Interviewer: The target is a YncE family protein from Streptomyces: MTPDGRRLYVTDQLGTVSVVDTATGKVTGGPIPVGWHPKDVAVSPDGRRAYVTGEGSDSLSVIDTSTNKVTDTIYVHQPTRIALTPDGRHAWITQFWGGLVWVIDF

The starting nanobody, numbered sequentially along its chain, is: QVQLQESGGGLVQAGGSLRLSCAVSGIIFSDNNMYWYRQAPGKQRELVAIISKGGYKIYADSAKGRFTISRDNTKNTVYLQMDNLKPEDTAVYYCNARVGLTEYWGQGTQVTVSS

Designer: Every binding verdict here rests on computed structures, so neither structures nor outcomes are measured.

Interviewer: Do Ile28 to Thr and Tyr59 to Arg give the nanobody better affinity than it starts with?

Designer: Yes, predicted affinity is better, and this becomes the current lead. Position 28, in CDR1, makes no steady contact either way. In CDR2, Arg59 keeps tyrosine's backbone hydrogen bond with target Val103 and its packing against target Asp105. It adds packing against that valine and a salt bridge to the aspartate, a plausible source of the gain.

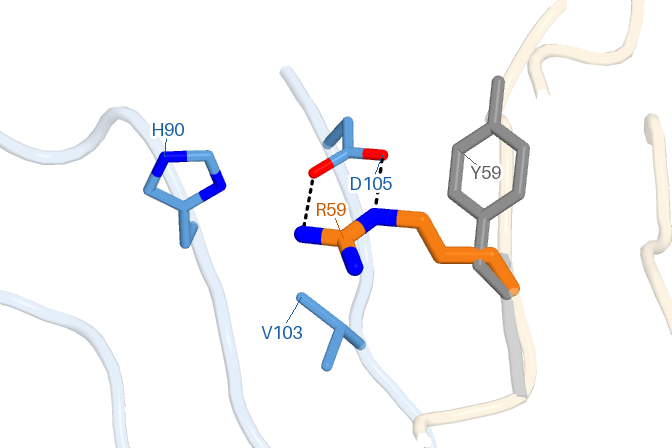
Tyr59 to Arg, with the old side chain gray, the new one orange, and target His90, Val103 and Asp105 blue. These views use one predicted model apiece and draw its polar contacts as dashes; the text goes by what most predictions agree on, which may be fewer bonds.

Interviewer: Would returning Arg59 to Tyr count as affinity maturation?

Designer: No, it erodes predicted affinity, so Arg59 stays. The backbone bond survives, but the salt bridge disappears. With Thr28 unchanged, this round isolates position 59 and suggests that a positive charge suits the acidic target Asp105.

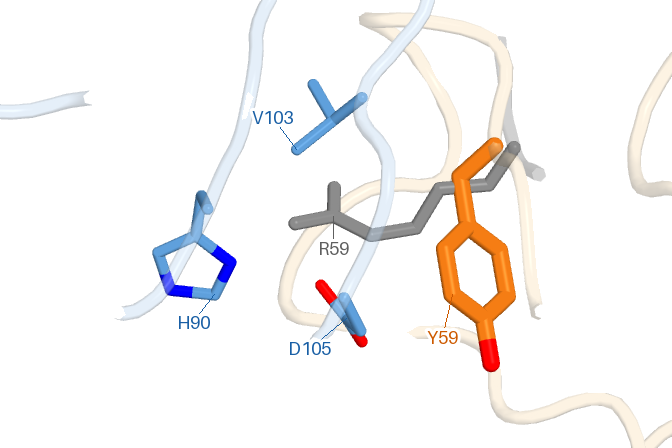
Arg59 to Tyr, beside target His90, Val103 and Asp105.

Interviewer: Would Tyr35 to Glu with Lys57 to Phe compromise the hold on the target?

Designer: Yes, severely, the predictions say. In the current lead, Tyr35 lies against target Tyr75 and hydrogen-bonds to its backbone, while Lys57 pairs backbone to backbone with target Asp105. The variant cannot be placed reliably on the target, so its contacts are unknown.

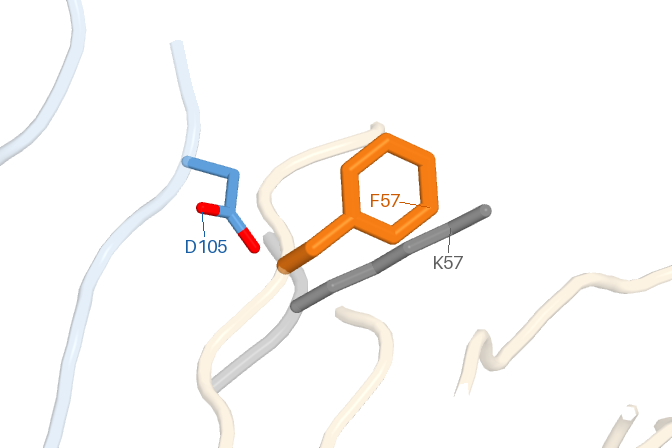
Lys57 to Phe, beside target Asp105.

Interviewer: Is Lys57 to Phe alone positive, negative or null for affinity?

Designer: Negative, by prediction. Phe57 keeps the backbone bond and rests against target Asp105, but binder Ser52 and Tyr56 lose their hydrogen bonds to target Asp72 and Arg49, respectively. The drop is smaller than the pair's, suggesting that Glu35 adds harm of its own.

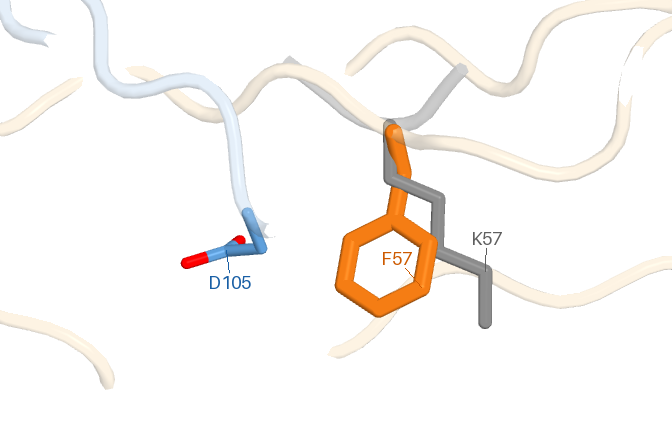
Lys57 to Phe, with target Asp105.

Interviewer: How does Asn33 to Phe with Tyr35 to Asp rank against the current lead?

Designer: Far below it in predicted binding. Phe33 trades a hydrogen bond to the backbone of target Thr73 for packing along target Thr73, Ile74 and Tyr75. Asp35 has no lasting contact, probably being too short to reach target Tyr75. Both CDR1 bonds to this strand's backbone vanish, though the blame cannot be divided.

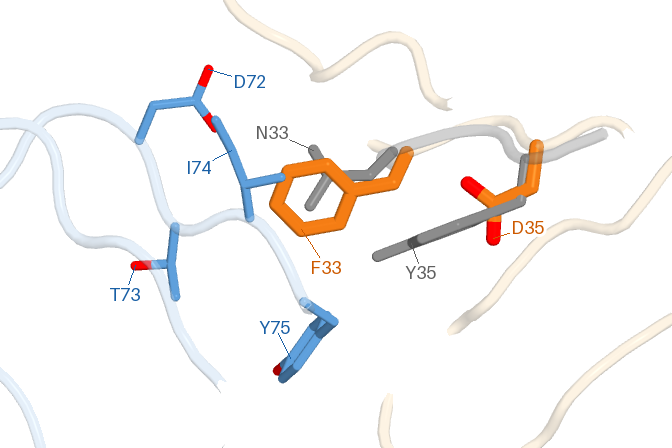
Asn33 to Phe and Tyr35 to Asp, beside target Asp72, Thr73, Ile74 and Tyr75.

Interviewer: Do Asn32 to Leu and Ile50 to Val improve on the current lead's affinity?

Designer: Yes, modelled affinity improves, and both carry forward. Position 32 has no steady contact before or after, and Val50 meets target Ile74 as isoleucine does. Binder Ile58 gains target Leu60 but loses target Ile104, and binder Lys57 loses its backbone bond. The smaller valine may let the surfaces settle differently, but these mixed shifts don't clearly explain the gain or credit either substitution.

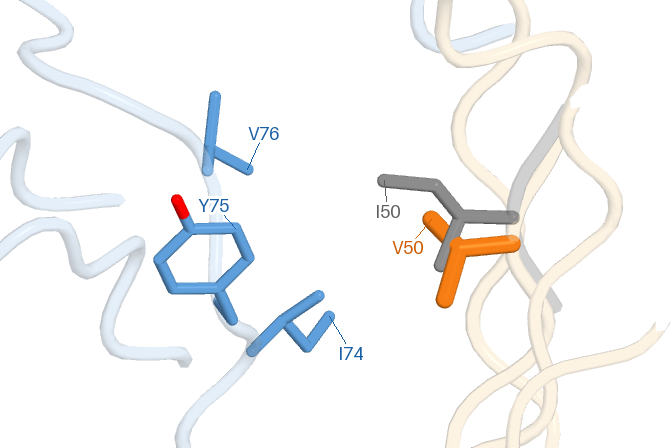
Ile50 to Val, beside target Ile74, Tyr75 and Val76.

Interviewer: Would Val50 to Ile with Arg59 to Tyr mature affinity?

Designer: No, affinity is expected to erode. Ile50 still touches target Ile74, while Tyr59 again gives up the salt bridge to target Asp105. That reversal is already unfavorable alone, so this says little about position 50.

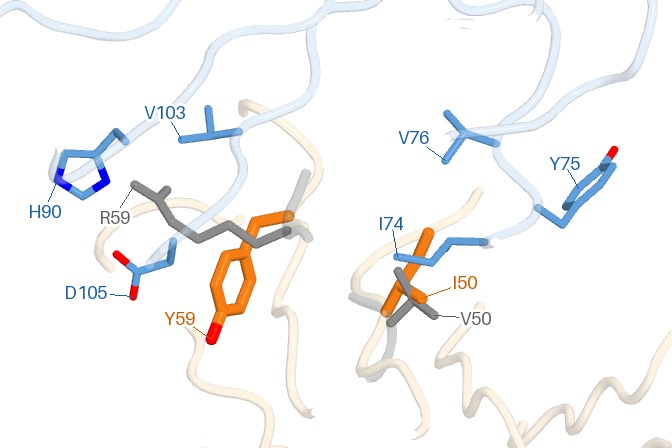
Val50 to Ile and Arg59 to Tyr, with target Ile74, Tyr75, Val76, His90, Val103 and Asp105.

Interviewer: Would Tyr35 to Val with Arg98 to Leu loosen the binder's hold?

Designer: Yes, the predicted hold is far weaker. Tyr35 and CDR3's Arg98 both lean on target Tyr75 in the current lead, and no dependable binding arrangement emerges without them. Shorter aliphatic side chains may leave that ring unsupported, and valine cannot supply tyrosine's hydrogen bond.

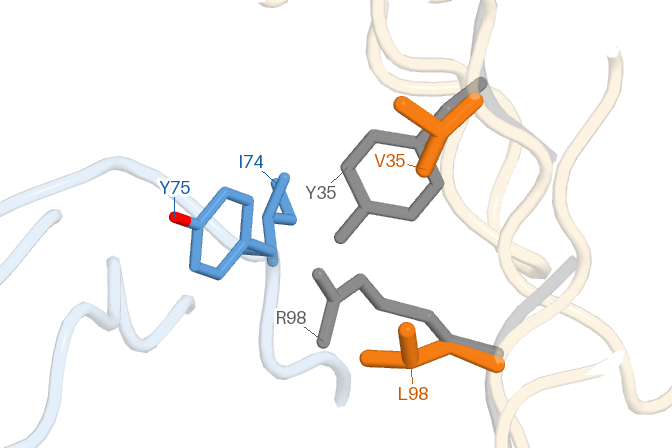
Tyr35 to Val and Arg98 to Leu, beside target Ile74 and Tyr75.

Interviewer: How would you rate Tyr56 to Leu for affinity?

Designer: Positive, as modelled, and it joins the current lead. Tyr56 hydrogen-bonds to target Arg49 and touches target Val62 and Asp72. Leu56 instead nestles against target Tyr51 and Ile104, a hydrophobic patch that plausibly suits a compact nonpolar side chain. Binder Lys57 also regains its backbone bond, and target Asp72 exchanges a bond with binder Gly54 for one with binder Asn33.

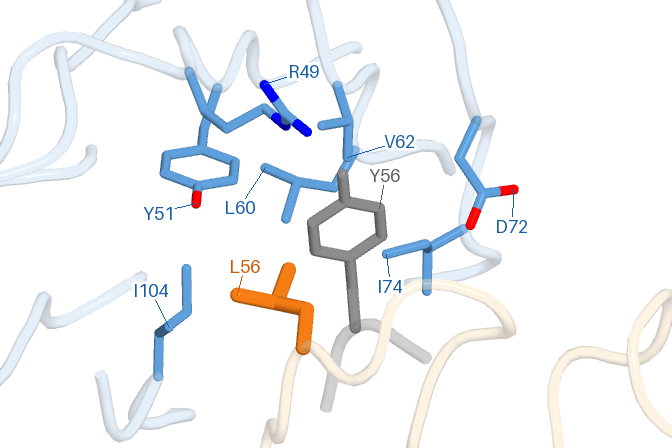
Tyr56 to Leu, among target Arg49, Tyr51, Leu60, Val62, Asp72, Ile74 and Ile104.

Interviewer: Where does Val50 to Asp rank against this current lead?

Designer: Far below, in computed binding. Val50 now only grazes target Ile74. Asp50 presses against it, while binder Ile58 loses touch with it. The likely cost is stripping water from a charged group beside a hydrocarbon side chain that offers no compensation.

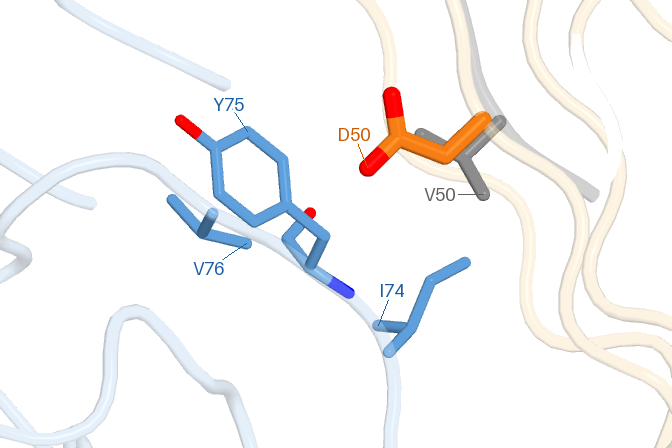
Val50 to Asp, beside target Ile74, Tyr75 and Val76.

Interviewer: Do Leu56 to Tyr and Ile58 to Val give better affinity?

Designer: No, predicted affinity is poorer. Tyr56 leaves target Tyr51 and Ile104 for its former partners. Val58, one carbon smaller, keeps target Trp102 but no longer reaches target Ile74. Since tyrosine already trails leucine at 56, valine's share is uncertain.

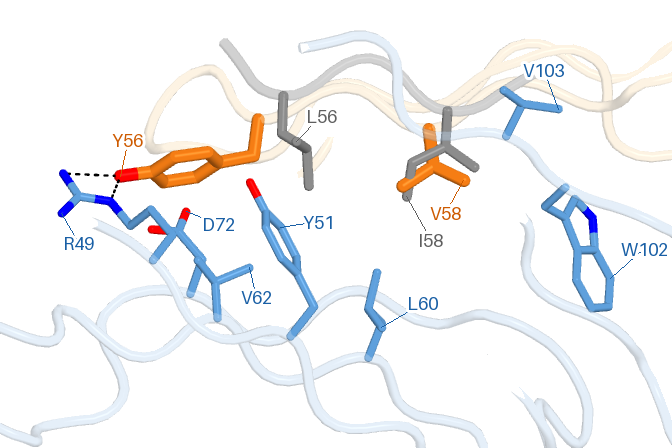
Leu56 to Tyr and Ile58 to Val, with target Arg49, Tyr51, Leu60, Val62, Asp72, Trp102 and Val103.

Interviewer: Is Asp31 to Glu an affinity-maturing substitution?

Designer: No, computed affinity stays about flat, and Asp31 remains. This CDR1 position keeps its charge, and neither side chain steadily engages the target.

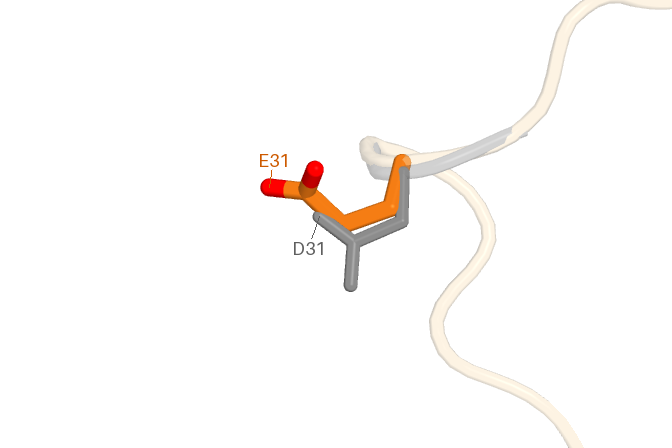
Asp31 to Glu, with no target residue near enough to draw.

Interviewer: Would Leu56 to Phe with Lys57 to Pro compromise the hold?

Designer: Yes, the expected loss is large. Phe56 keeps leucine's partners and adds target Val62 and Ile74, but Pro57 loses the backbone bond with target Asp105, and binder Tyr35 stops packing against target Tyr75. Proline lacks an amide hydrogen and restricts the backbone, so it may disrupt strand pairing, though the bulkier Phe56 could also contribute.

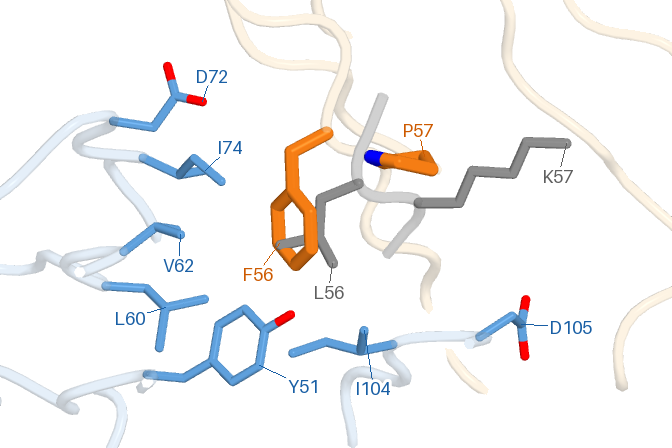
Leu56 to Phe and Lys57 to Pro, with target Tyr51, Leu60, Val62, Asp72, Ile74, Ile104 and Asp105.

Interviewer: Is binder Glu103 to Gln positive, negative or null?

Designer: Most likely null for predicted affinity, so the glutamate stays. This CDR3 position has no stable target contact in either form, which probably explains why removing its charge matters little.

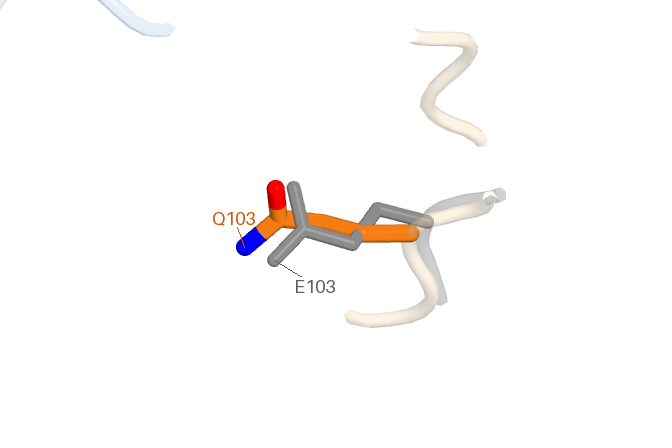
Binder Glu103 to Gln, with no target residue close enough to show.

Interviewer: How should Tyr35 to Lys with Val50 to Pro be ranked?

Designer: Far below the current lead in modelled binding. Lys35 merely brushes target Tyr75, without tyrosine's hydrogen bond. Pro50 sits closer against target Ile74 than valine does but may distort its own strand. Binder Asn33 also loses both its hydrogen bonds. Either substitution could be responsible.

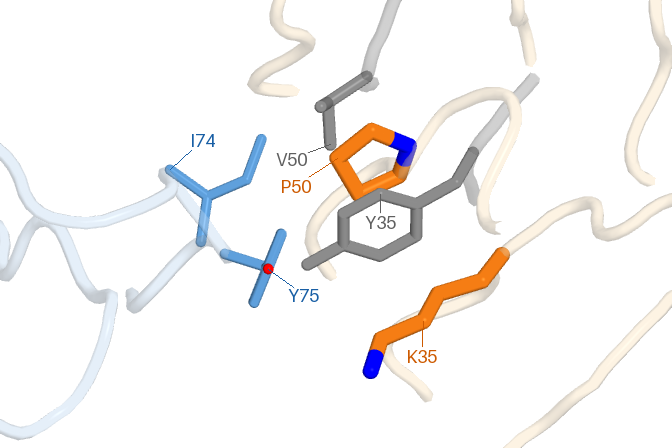
Tyr35 to Lys and Val50 to Pro, beside target Ile74 and Tyr75.

Interviewer: Do Tyr35 to Ala and Arg98 to Trp raise affinity?

Designer: No, predicted affinity is far poorer. Ala35 loses contact, and Trp98 meets target Ile74 instead of target Tyr75, leaving that tyrosine without either partner. Binder Asn33's bond to target Thr73 goes too. A large ring at 98 apparently cannot make up for these losses.

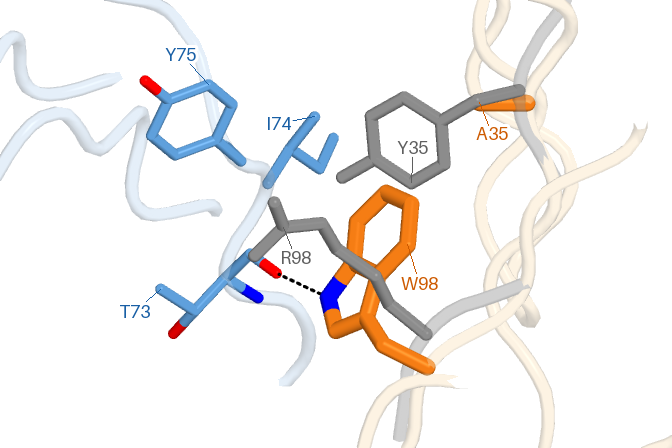
Tyr35 to Ala and Arg98 to Trp, beside target Thr73, Ile74 and Tyr75.

Interviewer: Would Ile58 to Ser mature affinity?

Designer: No, it sharply erodes computed affinity, and the current lead stands. Ile58 spans target Ile74 and Trp102, whereas Ser58 touches target Trp102 and Ile104 but misses target Ile74. A small polar side chain probably leaves this hydrophobic space poorly filled.

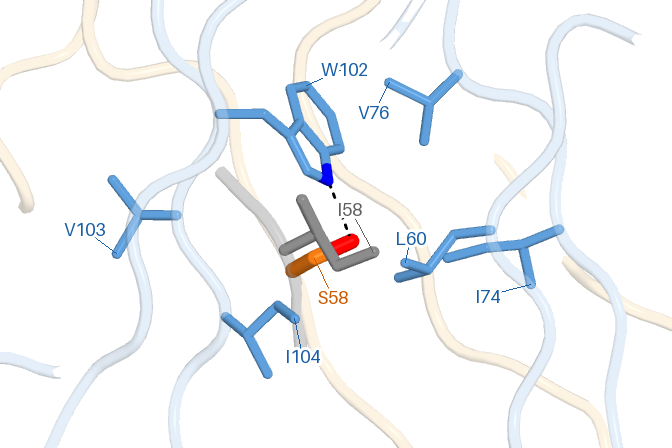
Ile58 to Ser, among target Leu60, Ile74, Val76, Trp102, Val103 and Ile104.

Interviewer: Which design comes out best overall?

Designer: The one carrying Ile28 to Thr, Asn32 to Leu, Ile50 to Val, Tyr56 to Leu and Tyr59 to Arg. Its interface is confidently modelled, and it is predicted to bind far better than the starting nanobody: QVQLQESGGGLVQAGGSLRLSCAVSGITFSDLNMYWYRQAPGKQRELVAVISKGGLKIRADSAKGRFTISRDNTKNTVYLQMDNLKPEDTAVYYCNARVGLTEYWGQGTQVTVSS

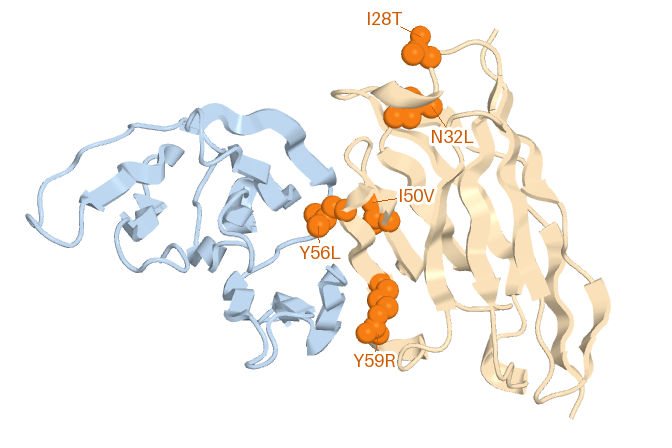
The final complex, with the target pale blue, the binder pale orange and side chains that differ from the start as orange spheres.

Interviewer: What does this target want from a binder?

Designer: The predictions favor gripping two target strands through their backbones. Binder positions 57, 59 and 61 pair with target Asp105, Val103 and Val101, respectively, and a positive arginine at 59 adds a salt bridge. On the other strand, binder Asn33 and Tyr35 hydrogen-bond to the backbones of target Thr73 and Tyr75, with binder Tyr35 and Arg98 both resting against that tyrosine.

Between the strands, the predictions favor aliphatic binder side chains: Leu56 against target Tyr51 and Ile104, Ile58 across target Ile74 and Trp102, and a nonpolar residue such as valine at 50.

They disfavor aspartate at 50, serine at 58 and phenylalanine at 57. Every variant that replaces Tyr35 or introduces proline at 50 or 57 is predicted to bind far worse, though always with a second substitution present. Conservative changes at binder positions 31 and 103, which make no steady contact, offer no predicted gain.